User: The target is a DUF6894 domain-containing protein from Microvirga.

Target sequence: MPKYFFNIVLDGQSTLDGLGQPFPDEITARAHARHLTLLLADRCRDPMNSFVAVSGMDGRLIFKVAFQPSETQT

Starting antibody Fv, with heavy (HC) and light (LC) chains each numbered sequentially: VH: EVQLVQSGGDLVQPGGSLRLSCAVSGFTYNDDLRTWVRQAPGRGLEWVSLIYDTGKARYADSVKGRFTISRDNSKNTLYLQMNSLRVEDTAVYYCARYALEGIDGEFRAYWGQGTLVTVSS VL: DIQMTQSPSALSASVGDRVTITCQASQDIDDDLNWYQQKPGKAPKLLIYDASILQTGVPSRFSGGGSGTDFTFTISSLQPEDIATYYCHQLYYRPWTFGQGTKVELK

Backbone model:
């Protein structure tokens, strides 16, 4: 299975994924990145500067997944 | 296998209080997100509250100010303190846990068995 | 709050029929949509997450698709054990809202 690297950027600060994780395809890798944003959302104060950057074995960026939008105003 | 075992459901009068518990058995990895979801008789599912592993919490407007979600990580247990109960709070309450689990990191959702809360005079 | 509208609210089908349920979000929710099965007296069970990804251990007759605002859930060949109520659930904006449910009954 292809290996994907999930680099987390929170409020402009990066945490690099040195190990990576295998997924069958890009669709499942994107789902994993989205779930990371879901689980870590309480750590995000600036969604415009926060995302998960997903790259392949060659180091090229494949896609980014933004952290969730602001909480509903209720 | 991770299991969520609920307790604390009861019949209470309007204005009363009740605390629900949801004990999580089994080993848990990584950050998780725990929630309460309720289902009034004959009705659909309604999200009530969530709590992050950090202890930060969020609430539906219908319960804000009356309900408090909490977690005790040393006992691996989720709580819902319900105060100022109203007839419309009558429902089966489910706890649920969302996590990325196992060596494959797959998204998983675990649900408790549900506990009935009845608010009636 | 994001409204999730399921169609139909109920349906009857025979064993072997293809069943399709739709879910419409009032705003773009990307792919942040789950499908749950709930049998009477039981907790909901996750079948599909992120609109199209089948949970491990769920039979392959279940599938999902769509993105943005329009989503579909399909049972390719209805089995007796599939009699249940099905819910869509968005996790894009808090509060995380559910569709109203679709009751699937055997004809």
């Amino acid at each position: 299975m292809p290996k994907y690297f999930f680099n987390i950027v929170l409020d402009g600060q990066s945490t690099l994924d040195g190990l990576g994780q295998p997924f069958p395809d890009e669709i499942t890798a994107r789902a994993h990145a989205r779930h990371l944003t879901l689980l870590l959302a309480d750590r995000c104060r600036d969604p415009m500067n926060s995302f998960v950057a997903v790259s392949g074995m060659d180091g090229r960026l494949i896609f980014k997944v933004a952290f969730q939008p602001s909480e509903t105003q209720t | 296998e991770v299991q969520l075992v609920q307790s604390g459901g009861d019949l209470v009068q309007p204005g009363g209080s009740l605390r629900l518990s949801c004990a999580v058995s089994g080993f848990t990895y990584n950050d998780d997100l725990r929630t309460w979801v309720r289902q009034a008789p004959g009705r659909g599912l309604e999200w009530v509250s969530l709590i992050y592993d950090t202890g930060k919490a969020r609430y539906a407007d219908s319960v804000k100010g009356r309900f408090t979600i909490s977690r005790d990580n040393s006992k691996n247990t989720l709580y819902l303190q319900m105060n100022s109960l109203r007839v419309e709070d009558t429902a089966v309450y489910y706890c649920a846990r969302y996590a990325l689990e196992g060596i494959d990191g797959e998204f998983r959702a675990y649900w408790g068995q549900g506990t009935l809360v009845t608010v009636s005079s | 709050d994001i409204q999730m509208t399921q169609s139909p609210s109920a349906l009857s089908a025979s064993v072997g029929d293809r069943v399709t349920i739709t879910c419409q979000a009032s705003q773009d929710i990307d792919d942040d949509l789950n499908w749950y099965q709930q049998k009477p007296g039981k907790a909901p069970k996750l079948l599909i997450y992120d609109a199209s990804i089948l949970q491990t251990g769920v039979p392959s007759r279940f599938s999902g698709g769509g993105s943005g605002t329009d989503f579909t859930f399909t049972i390719s060949s209805l089995q007796p054990e599939d009699i249940a109520t099905y819910y869509c659930h968005q996790l894009y904006y808090r509060p995380w809202t559910f569709g109203q449910g679709t009751k699937v009954e055997l004809k």

Advisor: All structures and binding effects here are inferred by computation, not measured.

User: The first step is HC D104S, in CDR-H3, where the aspartate makes a backbone hydrogen bond with target Q21. Is it likely to make the binder stickier?

Advisor: No, binding is likely unchanged. Serine only grazes target Q21, P22, F23 and H32, and LC Y93 loses its contact with target T72. The aspartate appears dispensable, and the starting design remains the incumbent.

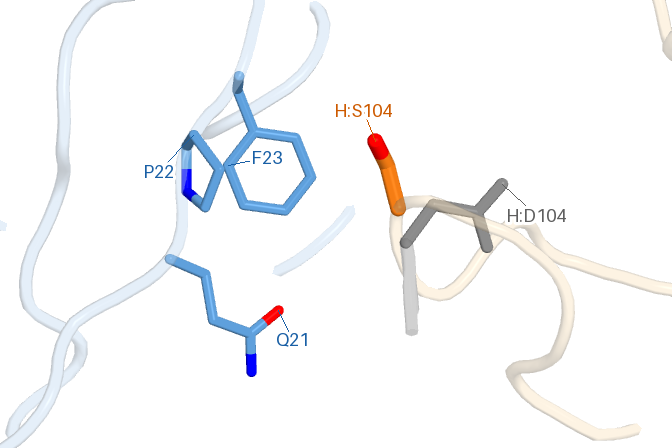
HC D104S near target Q21, P22 and F23, with the old side chain gray, the new one orange and target residues blue. Throughout, dashed lines are the polar contacts of just the one model drawn; the text goes by what most predictions agree on, which may be fewer bonds.

User: HC T54, in CDR-H2, packs against target D42 and hydrogen-bonds to it. How does HC T54D affect the thermodynamic favourability of binding?

Advisor: It is predicted to go down, so threonine stays. The variant has no reliable pose to inspect, but the change probably swaps a hydrogen-bond donor for a charge that repels D42.

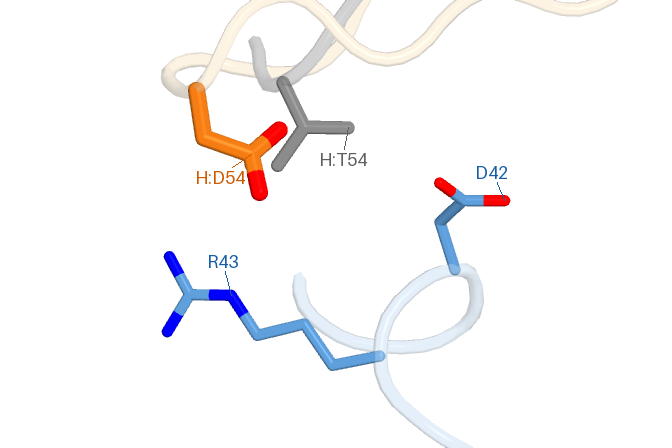
HC T54D with target D42 and R43.

User: LC Y92, in CDR-L3, rests against target P69. Assess whether LC Y92F damages binding.

Advisor: It doesn't; predicted binding is stable. Phenylalanine just brushes target Q68, so neither the hydroxyl nor the P69 contact seems essential. The incumbent stands.

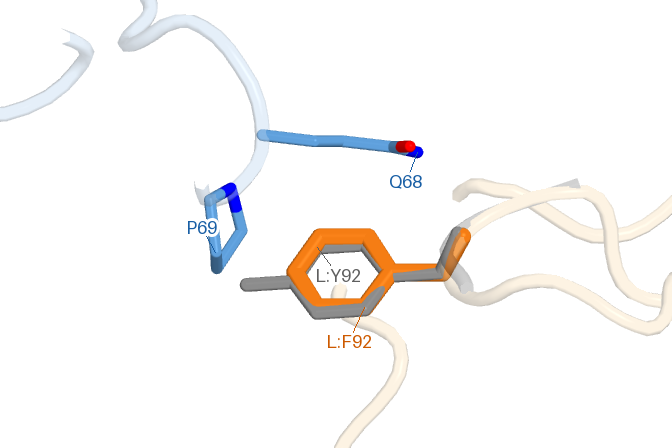
LC Y92F beside target Q68 and P69.

User: HC D31, in CDR-H1, forms a salt bridge with target R43. Would HC D31F bind better or worse than the incumbent?

Advisor: Neither; it is predicted to bind about the same and is not kept. The ring only skims target L39 and R43. The lost bridge may be worth little because water competes for exposed charges.

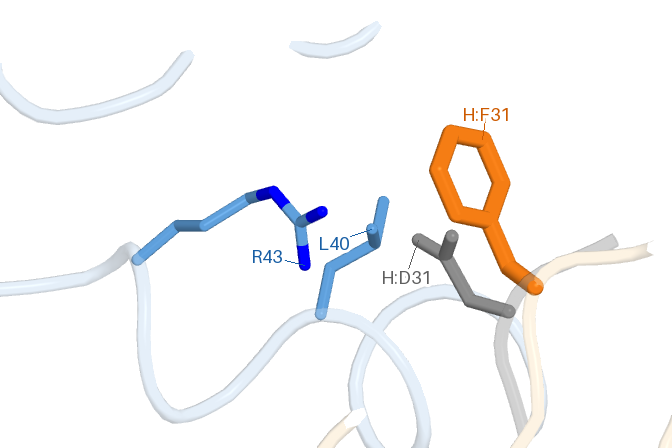
HC D31F with target L40 and R43.

User: LC I53, in CDR-L2, sits against I27 on the target's helix. Would LC I53Y hurt the binder's grip?

Advisor: Yes, it is expected to weaken binding, and isoleucine is retained. No trustworthy pose emerges, though a long, polar-tipped ring may fit poorly where two compact hydrophobic side chains met.

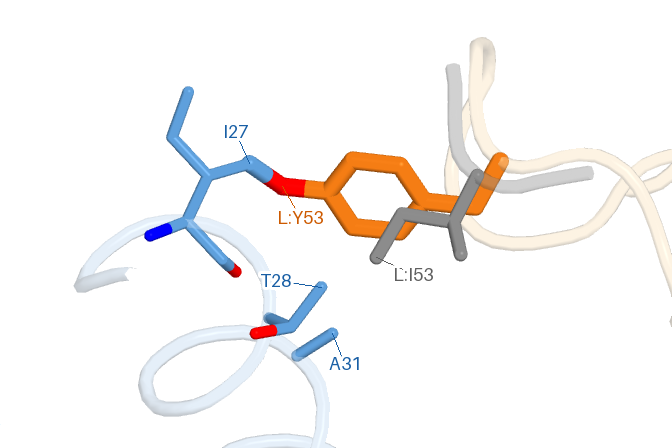
LC I53Y near target I27, T28 and A31.

User: HC Y98, in CDR-H3, makes only glancing contact with target L39. Does binding survive HC Y98I intact?

Advisor: Yes, intact in the prediction. Isoleucine touches L39 just as lightly, which suggests that an aromatic ring is not required. The incumbent stays.

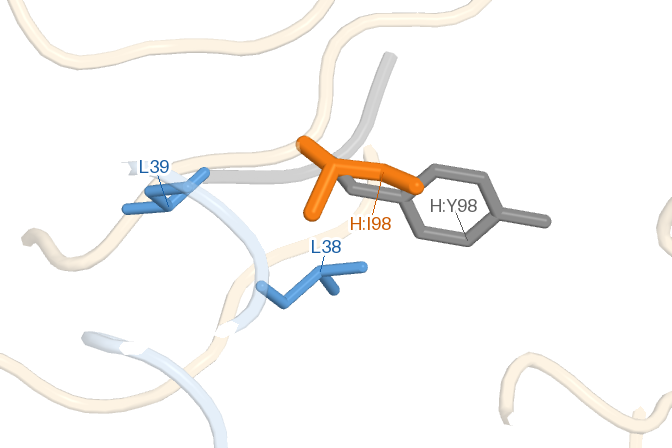
HC Y98I with target L38 and L39.

User: LC D32, in CDR-L1, packs against target R34. Is LC D32A likely to make the binder stickier?

Advisor: Yes, likely stickier, and this becomes the incumbent. Alanine also packs against R34, so the contacts alone don't explain the gain. The aspartate formed no salt bridge, while LC D30, D31 and D50 all paired with that arginine. Removing it may relieve crowded negative charge or spare the cost of stripping water from an unpaired acid.

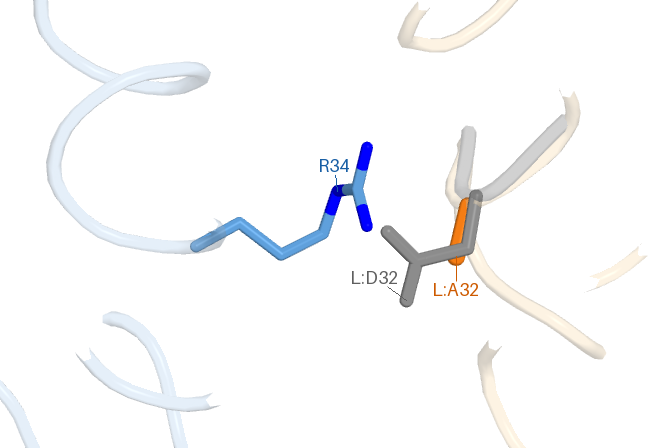
LC D32A beside target R34.

User: Next is HC D104T, again replacing the aspartate with the backbone hydrogen bond to target Q21. What happens to the favourability of binding?

Advisor: It is predicted to be unaffected, so the change is dropped. Threonine lightly touches target Q21 and F23, while HC L33 picks up contact with target L38. As with serine, a small polar residue seems to serve as well as the acid.

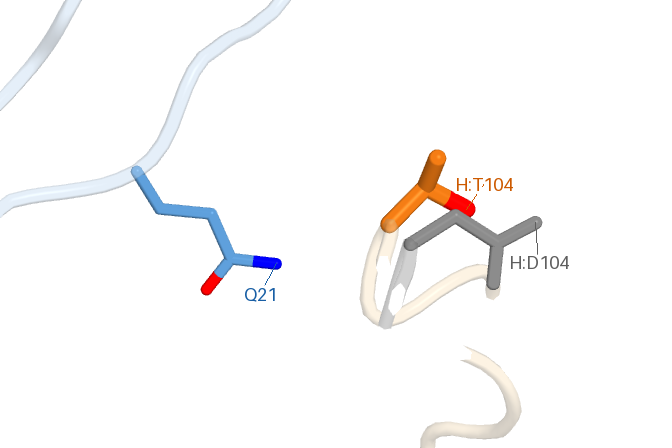
HC D104T near target Q21.

User: HC Y98R replaces the tyrosine that grazes target L39. Assess whether it damages binding.

Advisor: It does; predicted binding suffers greatly, and tyrosine stays. There is no dependable pose to read. Since isoleucine is tolerated, the likely problem is a long, charged side chain in a hydrophobic setting. Even a residue with little direct contact can restrict what fits.

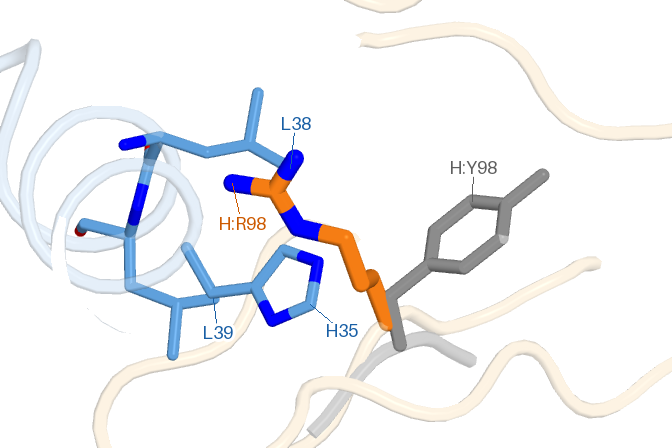
HC Y98R overlaid on the incumbent's pose, with target H35, L38 and L39.

User: LC W96, in CDR-L3, lies against target L38. Would LC W96I bind better or worse?

Advisor: Neither; the prediction is about level, and the incumbent holds. Isoleucine makes no consistent target contact, but HC L33 and LC L91 now pack against L38, and HC D31 pairs with target R43. These neighbours may make up for the missing ring.

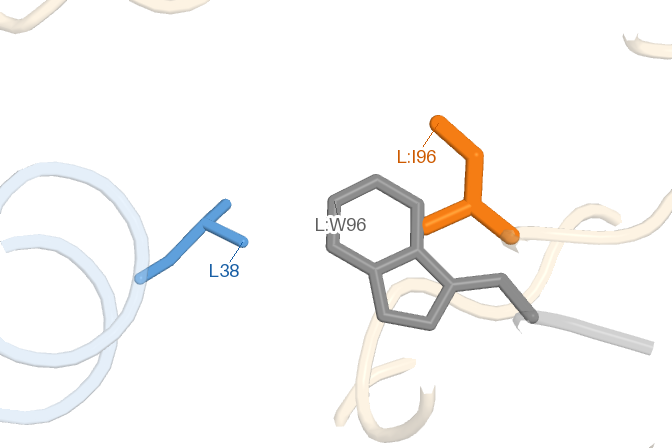
LC W96I with target L38.

User: In the incumbent, LC R94 of CDR-L3 leans on target S70. Would LC R94K hurt the grip?

Advisor: No, predicted binding holds steady, and the change is left out. Lysine only brushes target S70, E71 and T72. Elsewhere, HC F107 reaches target L38 and LC D31 bridges to target R30. Arginine's particular head group seems unimportant here.

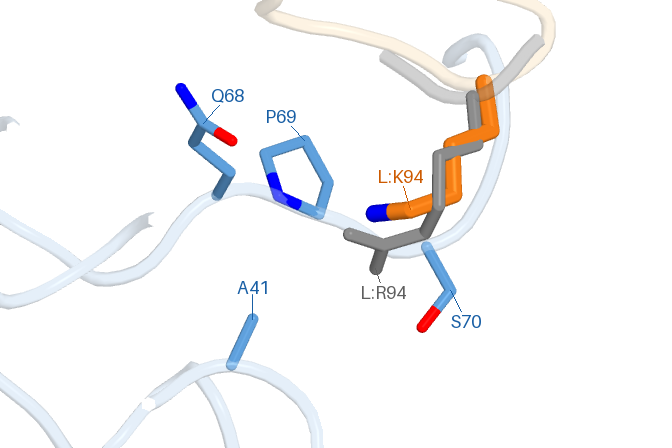
LC R94K with target A41, Q68, P69 and S70.

User: LC Q27, in CDR-L1, just reaches Q73 and T74 at the target's C-terminus. Does binding survive LC Q27S intact?

Advisor: Yes, it is modelled as intact. Serine has no lasting target contact, so the glutamine's light touch probably contributes little. The incumbent is unchanged.

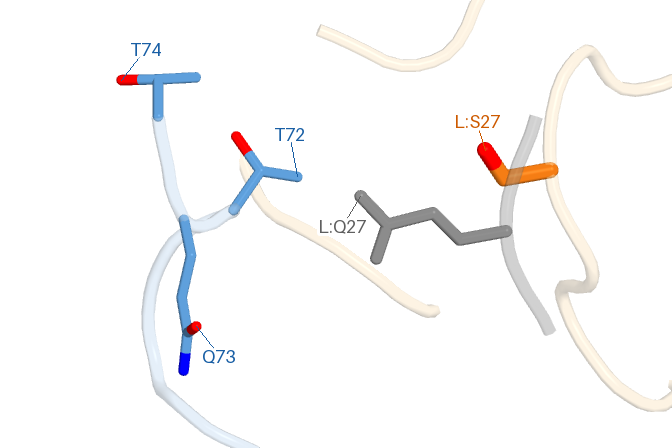
LC Q27S near target T72, Q73 and T74.

User: LC Y92F comes up again, now on the LC D32A background, where the tyrosine packs against target Q68. Is it likely to make the binder stickier?

Advisor: No, likely unchanged, and it is not adopted. Phenylalanine packs against Q68 too, again suggesting that the hydroxyl is optional.

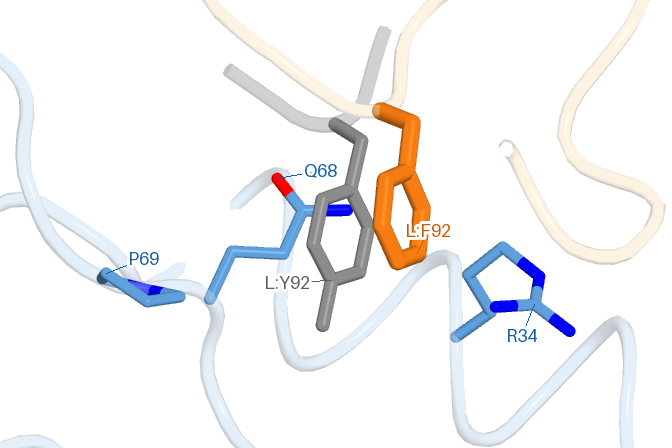
LC Y92F with target R34, Q68 and P69.

User: How does LC Q27H, replacing the glutamine that skims target Q73 and T74, affect the favourability of binding?

Advisor: The computed favourability is unaffected, so glutamine stays. Histidine finds no steady partner on the target, although LC Y92 gains a hydrogen bond to target Q68. Like serine, it suggests that this position is peripheral.

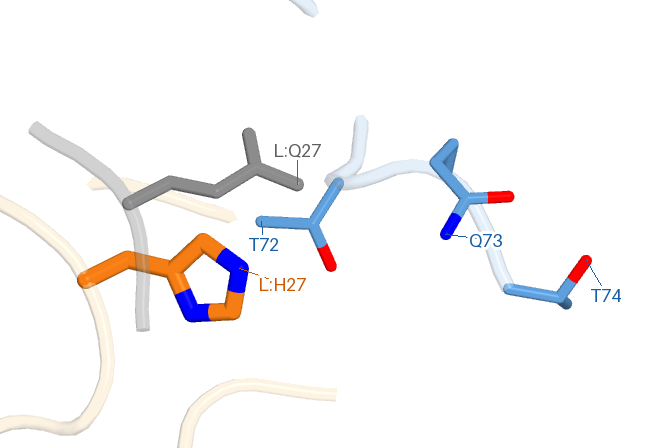
LC Q27H near target T72, Q73 and T74.

User: HC Y98F removes the hydroxyl from the tyrosine at the edge of target L39. Assess whether that damages binding.

Advisor: It doesn't; binding is expected to be stable, and the incumbent remains. Phenylalanine still only grazes L39, while HC L33 gains packing against target L38 and L39. With tyrosine, isoleucine and phenylalanine all accepted, unlike arginine, the position appears to need an uncharged, largely hydrophobic residue.

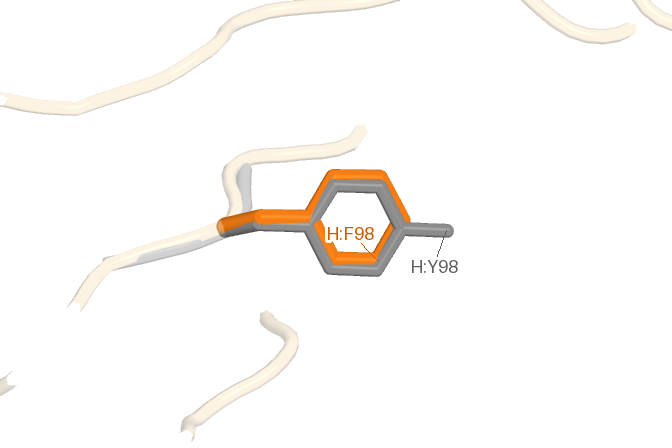
HC Y98F, with no target residue close enough to be drawn.

User: Would LC R94Y, replacing the arginine that rests on target S70, bind better or worse?

Advisor: Neither; it is predicted to match the incumbent, which stays. Tyrosine also rests on S70, HC D31 pairs with target R43, and HC L33 packs against target L38 and L39. Because lysine and tyrosine both serve, positive charge is probably unnecessary here.

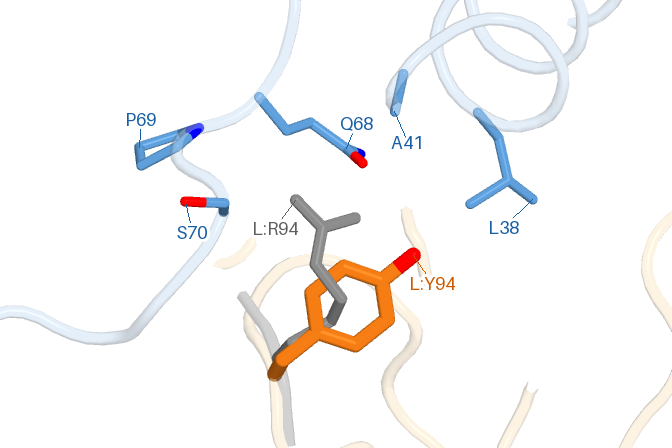
LC R94Y with target L38, A41, Q68, P69 and S70.

User: HC F107, in CDR-H3, packs against target H35. Would HC F107W hurt the grip?

Advisor: No, it is predicted to improve it, and the change joins LC D32A in the incumbent. Tryptophan keeps H35 and extends to target L38 and L39. LC W96 loses its contact with L38, while HC L33 gains one and HC D31 bridges to target R43. The larger ring probably covers more of the helix's hydrophobic face.

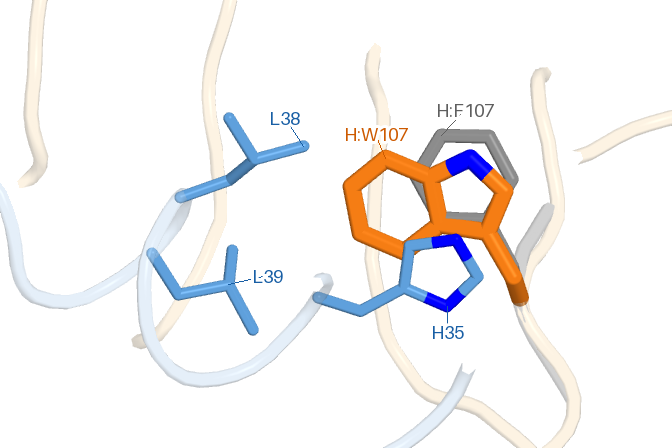
HC F107W with target H35, L38 and L39.

User: LC L91, in CDR-L3, makes a backbone hydrogen bond with target Q68. Does binding survive LC L91D intact?

Advisor: Yes, and predicted binding improves greatly, making this the incumbent. The aspartate forms a salt bridge with target R34, while LC D31 gives up its own. LC D50 stops packing against target H35. In CDR-H3, the backbone hydrogen bond with target Q21 passes from HC D104 to HC I103, and HC G105 gains one with target H32.

The likely explanation is that position 91 presents an acid to R34 in a better geometry, although the accompanying shifts may also contribute.

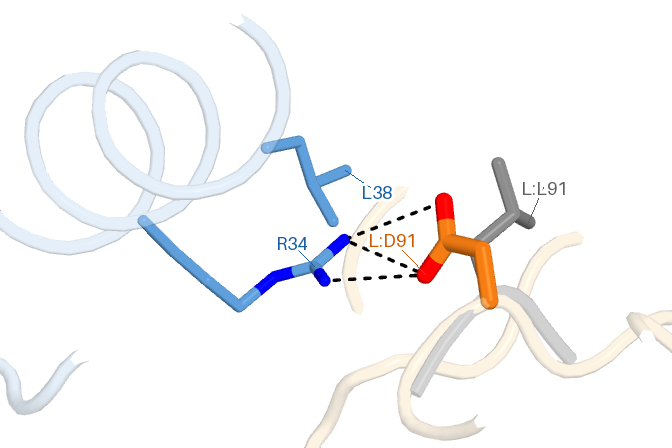
LC L91D with target R34 and L38.

User: Which design is best overall, and what does this target want from a binder?

Advisor: The best carries HC F107W and LC D32A/L91D. It is predicted to bind far better than the starting design, with a confidently modelled interface.

Final sequences: VH: EVQLVQSGGDLVQPGGSLRLSCAVSGFTYNDDLRTWVRQAPGRGLEWVSLIYDTGKARYADSVKGRFTISRDNSKNTLYLQMNSLRVEDTAVYYCARYALEGIDGEWRAYWGQGTLVTVSS VL: DIQMTQSPSALSASVGDRVTITCQASQDIDDALNWYQQKPGKAPKLLIYDASILQTGVPSRFSGGGSGTDFTFTISSLQPEDIATYYCHQDYYRPWTFGQGTKVELK

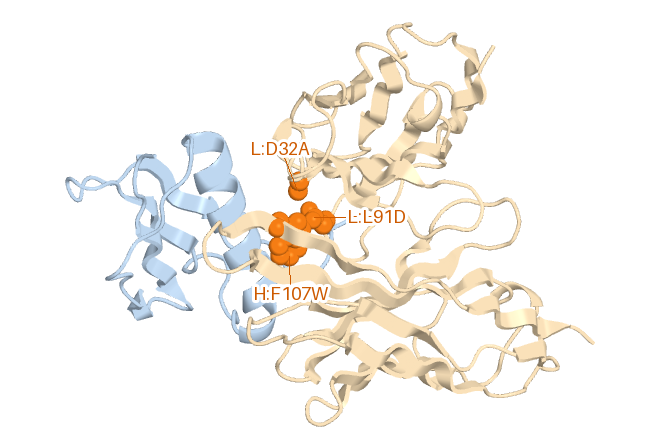
The whole final complex, with the target pale blue, the binder pale orange and the side chains that differ from the start as orange spheres.

The predictions favor a binder centred on the target's helix from I27 to R43. Its H35, L38 and L39 patch suits broad hydrophobic cover, supplied by HC L33, L100 and W107, with tryptophan preferred to phenylalanine at HC 107. Target R34 suits well-placed acids, here LC D50 and D91, with a small, neutral alanine at LC 32. Placement seems to matter more than simply adding negative charge.

At the helix's ends, the predictions favor a compact hydrophobe at LC 53 against target I27, and a neutral hydrogen-bond donor at HC 54 against target D42, which HC Y52 and K56 also touch. Of these supporting residues, HC L33, Y52, K56 and L100 and LC D50 are never varied, so their roles rest on modelled contacts alone.

HC 31 and 104 and LC 27, 92, 94 and 96 tolerate the substitutions tried without predicted gain. The choices to avoid, according to the predictions, are an acid at HC 54 facing target D42, a bulky tyrosine at LC 53 and, above all, arginine at HC 98, where an uncharged, hydrophobic side chain is favored.